# Designing a minibinder against a bacterial mini-circle protein

Target, the mini-circle protein: MATDDHRVSRDDAEPAKGGPAGAARWAAYLDWVRADLAATVLALPEERRRTTLVPSGWTPIELLSHVLHMEQRWFVWGFLGDSVDDPWGDWTVDEPWDEAADGRWVVADDVTAEQLVERLERIGERTRGVLRGFPLDATAAPGGRFADDPPTLEWICFHVLAEYARHAGHLDIAVELGDVRSA

Starting binder: MLSEKAIEKFKRSLAIQKFAAKNSGEPPEEFKQASIDSYEALDEYSGGDKELIKEVLSLIEEVF

Here is the predicted structure of the unmutated complex.
């Protein structure tokens, strides 16, 4: 009988203090923050998953799409150097780093949060595979996202962990603000 | 006012951000300022929950 151990409750999410070091610990922490963010969005009623709580205008489902594309950009397109379809598909523009482009996050009306979480879990499997397959001091491969001065795998892990944590914090407060507004 | 559980979770997320920034060589002050800016933008949107936003900003200052 299979258990769904890829989806953890908030009560048992943080990796054990005595767990293995190195790449296994990185995989566990990235799994934890990814799952926590996904669970927070899935706990929202459907209408709130698509509601903007800030004037600059991301919704929780857009945040899911963003973190999914972000992780893919760092580990698959970046570290492995593998091509990816539509690497900026979380954005309305192809060059979101260009302020003049005035891009924003976007998710098509017919895409569900559950579909995005399934994609996010598949990207997480790719990240886990990278962490099993390469030393933390390996540099990112050429041919994808990076040309000059490619980062190491561990640098990527710190960057991605920080970004997940920032987005999770933003989401938690946005949920709290939405609850106050609905009262 | 944030619940005790929400305060704990938010402080943990801030601590993770600070730790990761320090270990990647990125300045924690940039992460702190980006967080402050994001939550001040929420204040403009909310139109009235200034105590929640003030509480959030206080937690950012405490951790960073």

All the structures and binding effects that follow are computed, and none has been measured.

## Helices 1, 2 and 3

In the starting binder, A6 grazes target E176, N23 rests on target F158, and Y45 lies along the target's T52–P55 loop, hydrogen bonding to the T52 backbone. Is A6Y/N23Y/Y45R predicted to improve binding?

Result: No, predicted binding is worse, and the variant has no reliable pose. Two added rings may crowd the interface, or arginine may cover the loop poorly, but their effects cannot be separated.

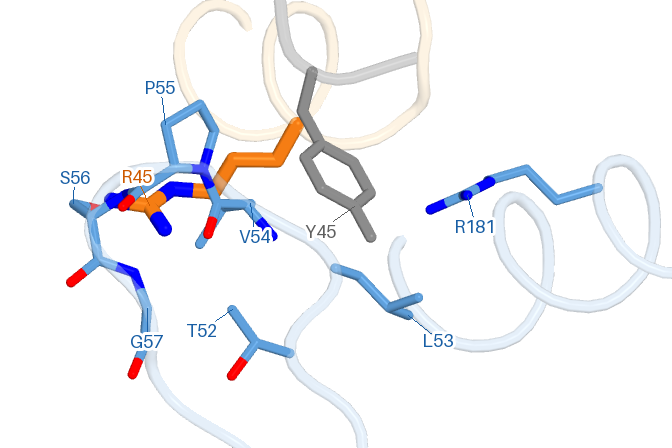
Y45R near target T52–P55, overlaid on the earlier pose, with the old side chain gray, the new one orange and target residues blue. Throughout, dashed lines are the polar contacts of just the one model drawn; the text follows the consensus of the predictions, so the two can differ.

Binder K9 forms a salt bridge with target D172 but sits near the like-charged target R10. Binder A21 has no steady partner. Would K9R/A21E be a gain or a loss?

Result: A predicted loss, with the binder's placement uncertain. Arginine keeps the positive charge while glutamate adds a negative one, and no contacts show which matters.

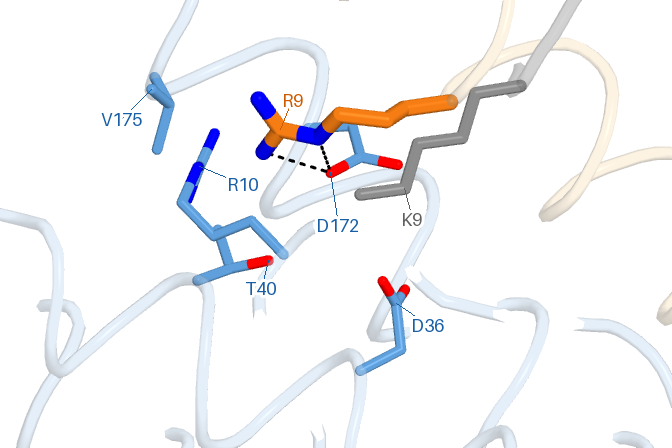
K9R with target R10, D36, T40 and D172.

Binder S24 touches target F158 and makes a backbone hydrogen bond with W155. Binder D49 brushes target L177 and V180, and V56 packs against target I173. Would S24T/D49F/V56F be preferred over the current lead, still the starting binder?

Result: No, the lead is predicted to bind better. The variant finds no dependable position, perhaps because two phenylalanines need more room than is available.

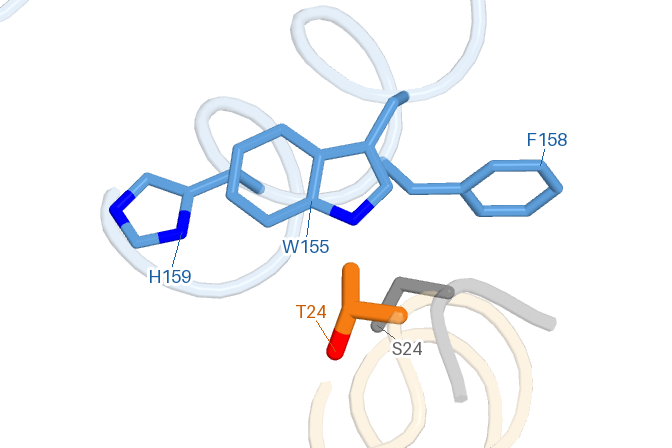
S24T with target W155, F158 and H159.

## The N-terminal loop and other nonpolar contacts

Binder L2, in the N-terminal loop, leans on target I173 and E176. Does L2G improve predicted binding?

Result: No, it makes it worse, and the pose is uncertain. This lone change implicates position 2 directly: glycine probably gives up useful nonpolar contact and loosens the loop.

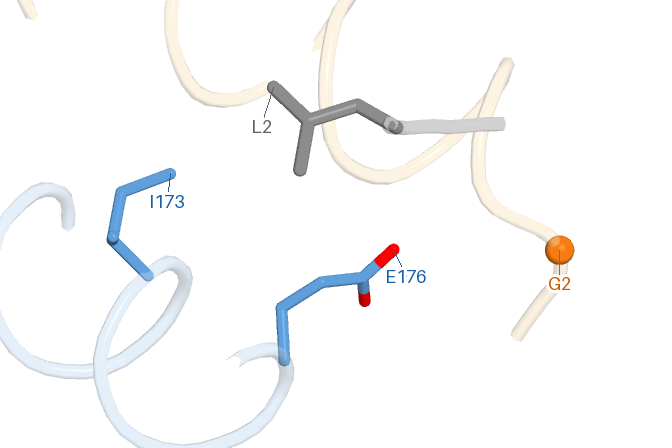
L2G near target I173 and E176, overlaid on the earlier pose.

Besides L2 on target I173 and E176, the binder has L42 against target V54 and L177. Would L2K/L42F be a gain or a loss?

Result: A computed loss, without a trustworthy pose. Lysine brings charge beside an isoleucine, and phenylalanine is bulkier and stiffer than leucine. Either could be responsible.

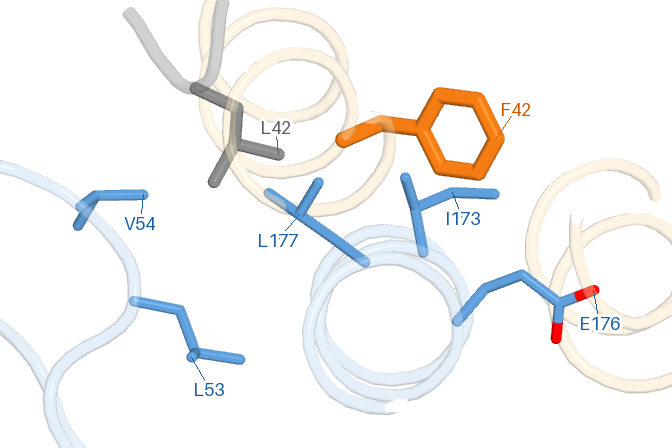
L42F near target V54, I173 and L177, overlaid on the earlier pose.

Binder L42 meets target V54 and L177, while V56 on helix 3 covers target I173. Would L42M/V56N be preferred over the current lead?

Result: No, the prediction favors the lead and cannot place the variant firmly. Methionine is a mild substitute, so the polar asparagine beside I173 is the likelier, though unproven, cause.

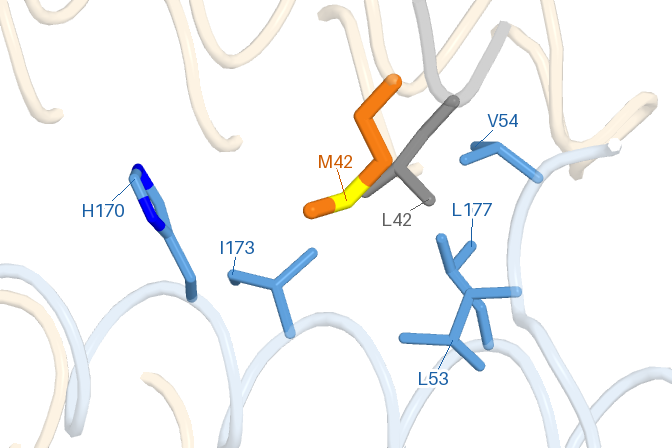
L42M with target V54, H170, I173 and L177.

The small binder residue A20 sits against target A162. Is A20E expected to improve binding?

Result: No, it is expected to weaken it, and no clear pose emerges. A long, charged side chain probably fits badly where a methyl group meets a nonpolar surface.

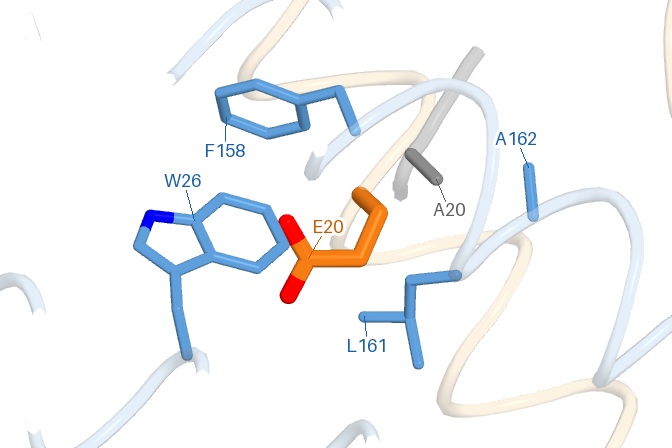
A20E with target W26, F158, L161 and A162.

Binder M1 skims target E176, L2 contacts target I173 and E176, and K9 pairs with target D172. Would M1L/L2N/K9F be a gain or a loss?

Result: A predicted loss, again with doubtful placement. Phenylalanine cannot form the salt bridge, and asparagine makes position 2 polar. Both may contribute.

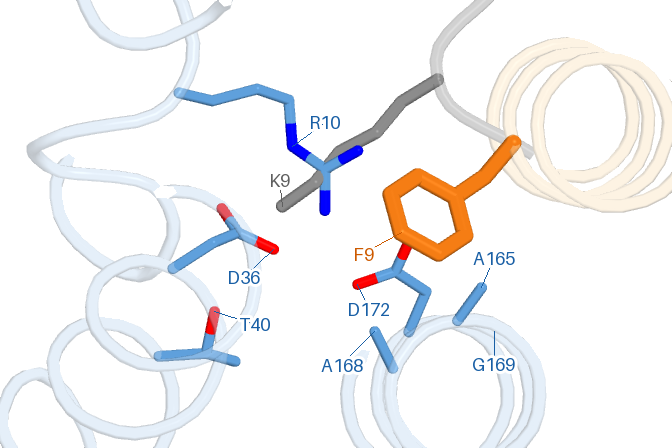
K9F with target R10, D36, T40 and D172.

Binder L2 rests on target I173 and E176, A20 faces target A162, and S38 just reaches target H170. Would L2I/A20H/S38N be preferred over the current lead?

Result: No, the lead is computed to bind better, and the variant's pose is unresolved. Histidine, like glutamate, may be too large at position 20, although the other changes could also hurt.

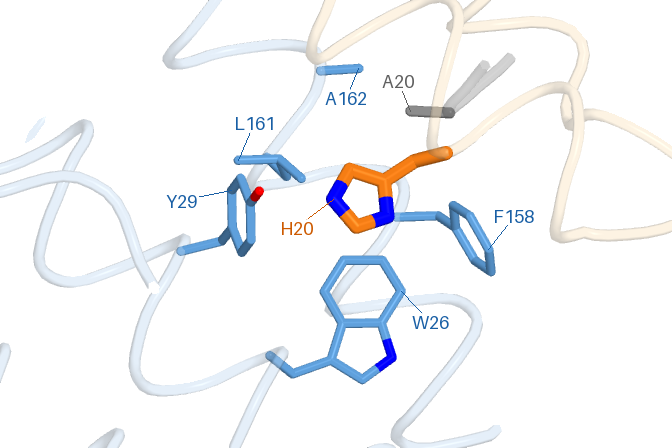
A20H with target W26, F158, L161 and A162.

## Helix 1 along the target's helices

Binder I16 contacts target W32, L161 and A165. Binder S24 meets target W155 and F158, and L52 on helix 3 touches target L177. Does I16L/S24T/L52V improve predicted binding?

Result: Yes, and this design becomes the current lead. L16 keeps only W32, and V52 stays on L177. T24 trades the backbone hydrogen bond for packing against target W155, F158 and H159. Binder S13 and Q17 gain hydrogen bonds to the target A165 backbone, and binder F19 reaches F158. Helix 1 may be better seated, but no single change earns the credit. S24T, after all, also appeared in a losing design.

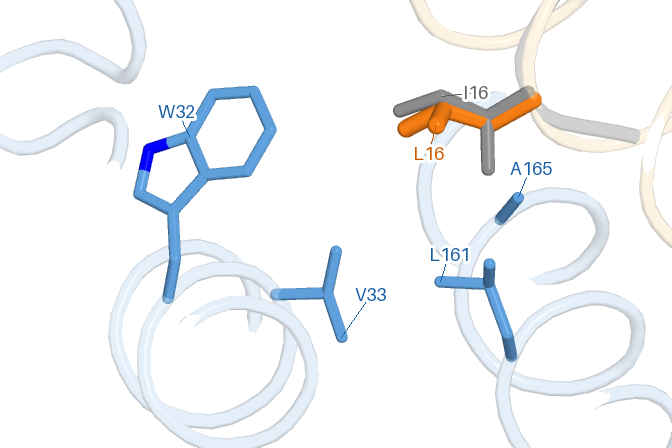
I16L with target W32, V33, L161 and A165.

In this lead, binder K9 forms salt bridges with target D36 and D172 while pressing against target R10. Would K9R alone be a gain or a loss?

Result: A predicted gain, and it is carried forward. R9 keeps both salt bridges, adds a hydrogen bond to target T40 and no longer crowds R10. Arginine's broad guanidinium group probably serves several partners better than lysine's amine can. The earlier loss with K9R may therefore reflect A21E or the different background.

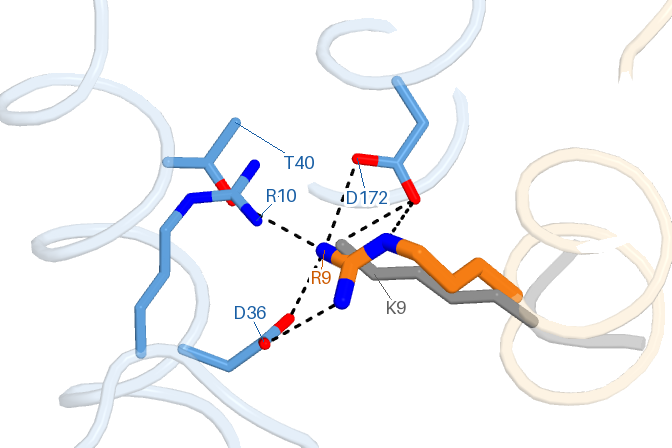
K9R with target R10, D36, T40 and D172.

## Helix 2, the target's loop and neighboring sites

Binder Y45 now lies on target V54 and P55, and D49 grazes target V180. Would Y45H/D49H be preferred over the current lead?

Result: No, the two are predicted to bind about equally, so the lead stays. H45 retains only P55, while H49 picks up target L177 and R181. Contact lost at one site may offset contact gained at the other.

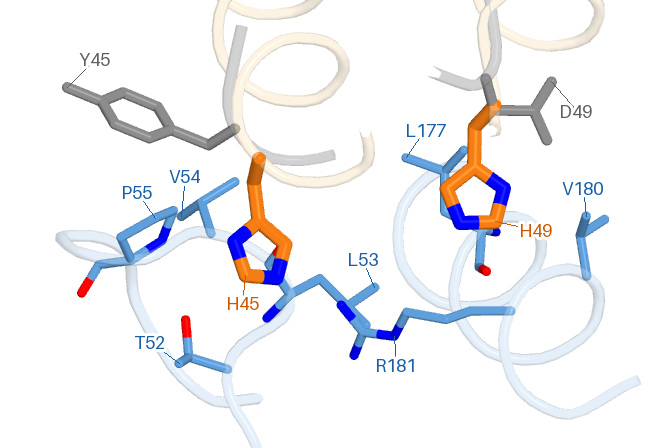
Y45H/D49H with target V54, P55, L177 and R181.

Binder Y45 still covers target V54 and P55, and its neighbor S46 hardly reaches target L177 and R181. Is Y45F/S46Q predicted to improve binding?

Result: Yes, and both changes enter the lead. F45 spreads across target T52, L53, V54 and P55. Q46 packs against L177 and hydrogen bonds to the L53 backbone and to R181. Binder L42 also gains target H170 and A174, though binder A20 loses target L161. A nonpolar ring plausibly suits the loop, and glutamine spans a gap that serine cannot, but their shares are unknown.

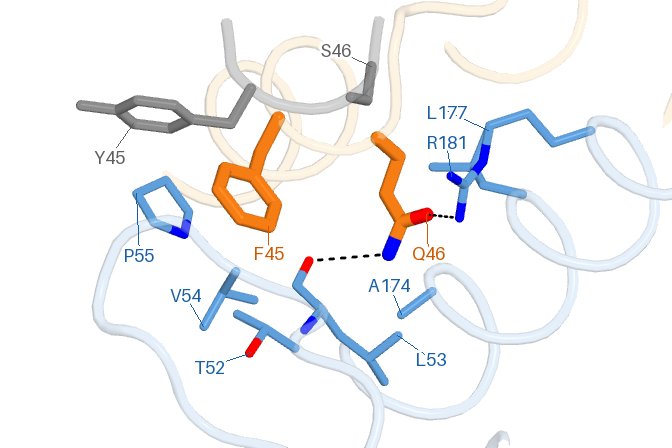
Y45F/S46Q with target T52–P55, L177 and R181.

Binder D49 lightly contacts target L177 and V180, V52 sits on L177, and V56 on target I173. Would D49I/V52I/V56T be a gain or a loss?

Result: A large predicted loss, leaving no credible pose and no contacts to explain it. Threonine puts a hydroxyl beside I173, while the isoleucines could disturb the loop and the start of helix 3.

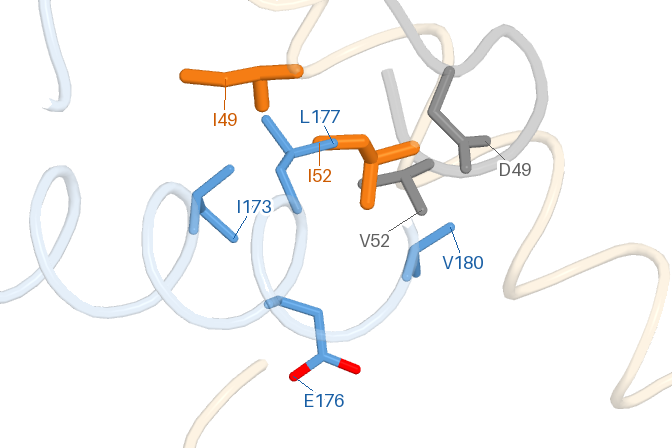
D49I/V52I near target I173, L177 and V180, overlaid on the earlier pose.

Binder F19 rests on target F158, and S38 hydrogen bonds to target H170. Binder Q46 links the target's L53 backbone, L177 and R181. Would F19A/S38T/Q46V be preferred over the current lead?

Result: No, the lead is predicted to bind far better, and the variant cannot be placed with confidence. Alanine removes a ring, and valine lacks glutamine's reach and amide. Weakening separate patches together may explain the size of the drop.

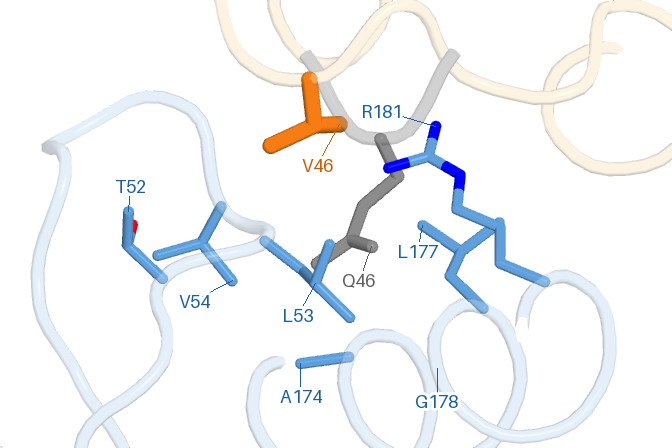
Q46V with target L53, A174, L177 and R181.

Binder F19 again starts on target F158, and Q46 between target L53, L177 and R181. Does F19L/Q46M improve predicted binding?

Result: No, it is roughly neutral, and the lead is unchanged. L19 still meets F158. M46 keeps L177 and the backbone hydrogen bond with R181 but loses glutamine's other hydrogen bonds. This suggests that size and reach matter more at these positions than a ring or an amide.

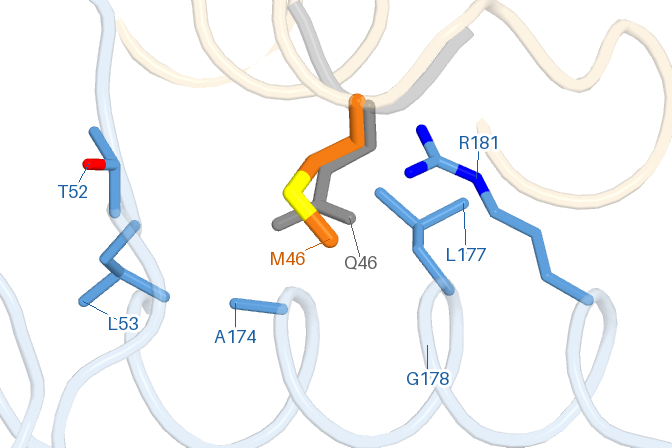
Q46M with target L53, L177 and R181.

Binder A20 now packs against target F158 and A162, while D43 only brushes target L177. Would A20G/D43I be a gain or a loss?

Result: A predicted gain, and both changes are kept. G20 makes only faint contact, whereas I43 settles against L177. Binder S3 gains hydrogen bonds to target E176, and Q46 reaches target A174. In exchange, binder L2 leaves E176, S13 loses its bond to A165, and S38 stops packing against H170. Replacing a charge beside a leucine is an appealing explanation, but glycine may also help helix 1 settle.

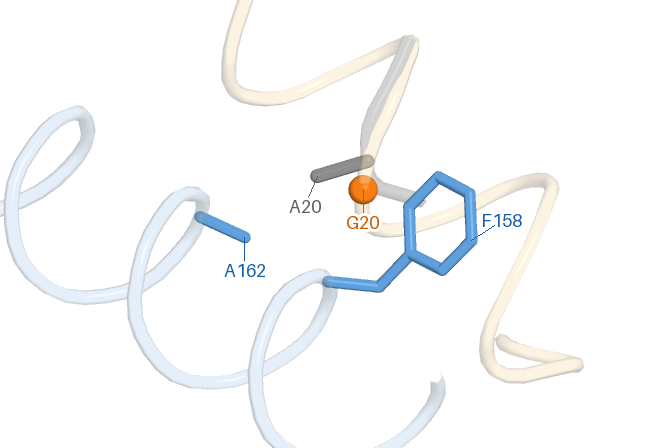
A20G with target F158 and A162.

## The whole interface

That design is the best overall, and it is predicted to bind far better than the start, with a confidently modelled interface. It carries K9R/I16L/A20G/S24T/D43I/Y45F/S46Q/L52V.

Final binder: MLSEKAIERFKRSLALQKFGAKNTGEPPEEFKQASIDSYEALIEFQGGDKEVIKEVLSLIEEVF

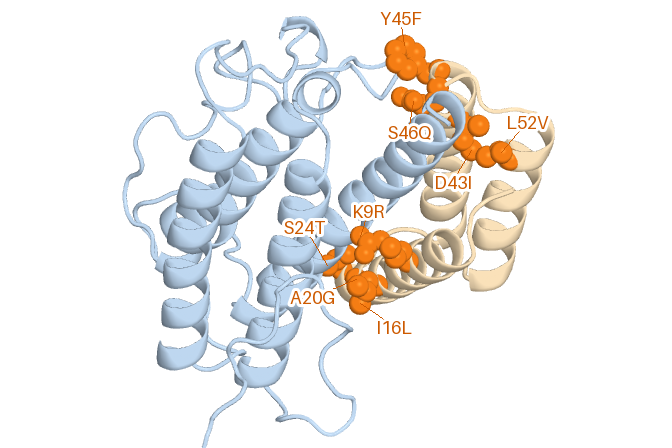
The final complex, with the target pale blue, the binder pale orange and the changed side chains as orange spheres.

What does this target want from a binder? Along helix 1, the predictions favor arginine at position 9, facing target D36, T40 and D172. Nonpolar contact comes from binder F10 on target G169 and I173, L16 on Y29, W32 and A165, and a sizeable residue at 19 on F158. Binder T24 fits against target W155, F158 and H159, and Q17 bonds to the target A165 backbone. Position 20 is best kept small.

On helix 2, they favor a nonpolar ring at 45 over the target's T52–P55 loop, a long side chain at 46, and aliphatic residues at 42 and 43 against target V54, I173, A174 and L177. Binder S38 and Y39 supply hydrogen bonds around target H170, and L2 covers target I173.

The predictions argue most directly against glycine at binder position 2 and glutamate at 20. Replacing V56, or shortening positions 19 and 46 together, also looks risky, though those changes appear only alongside others.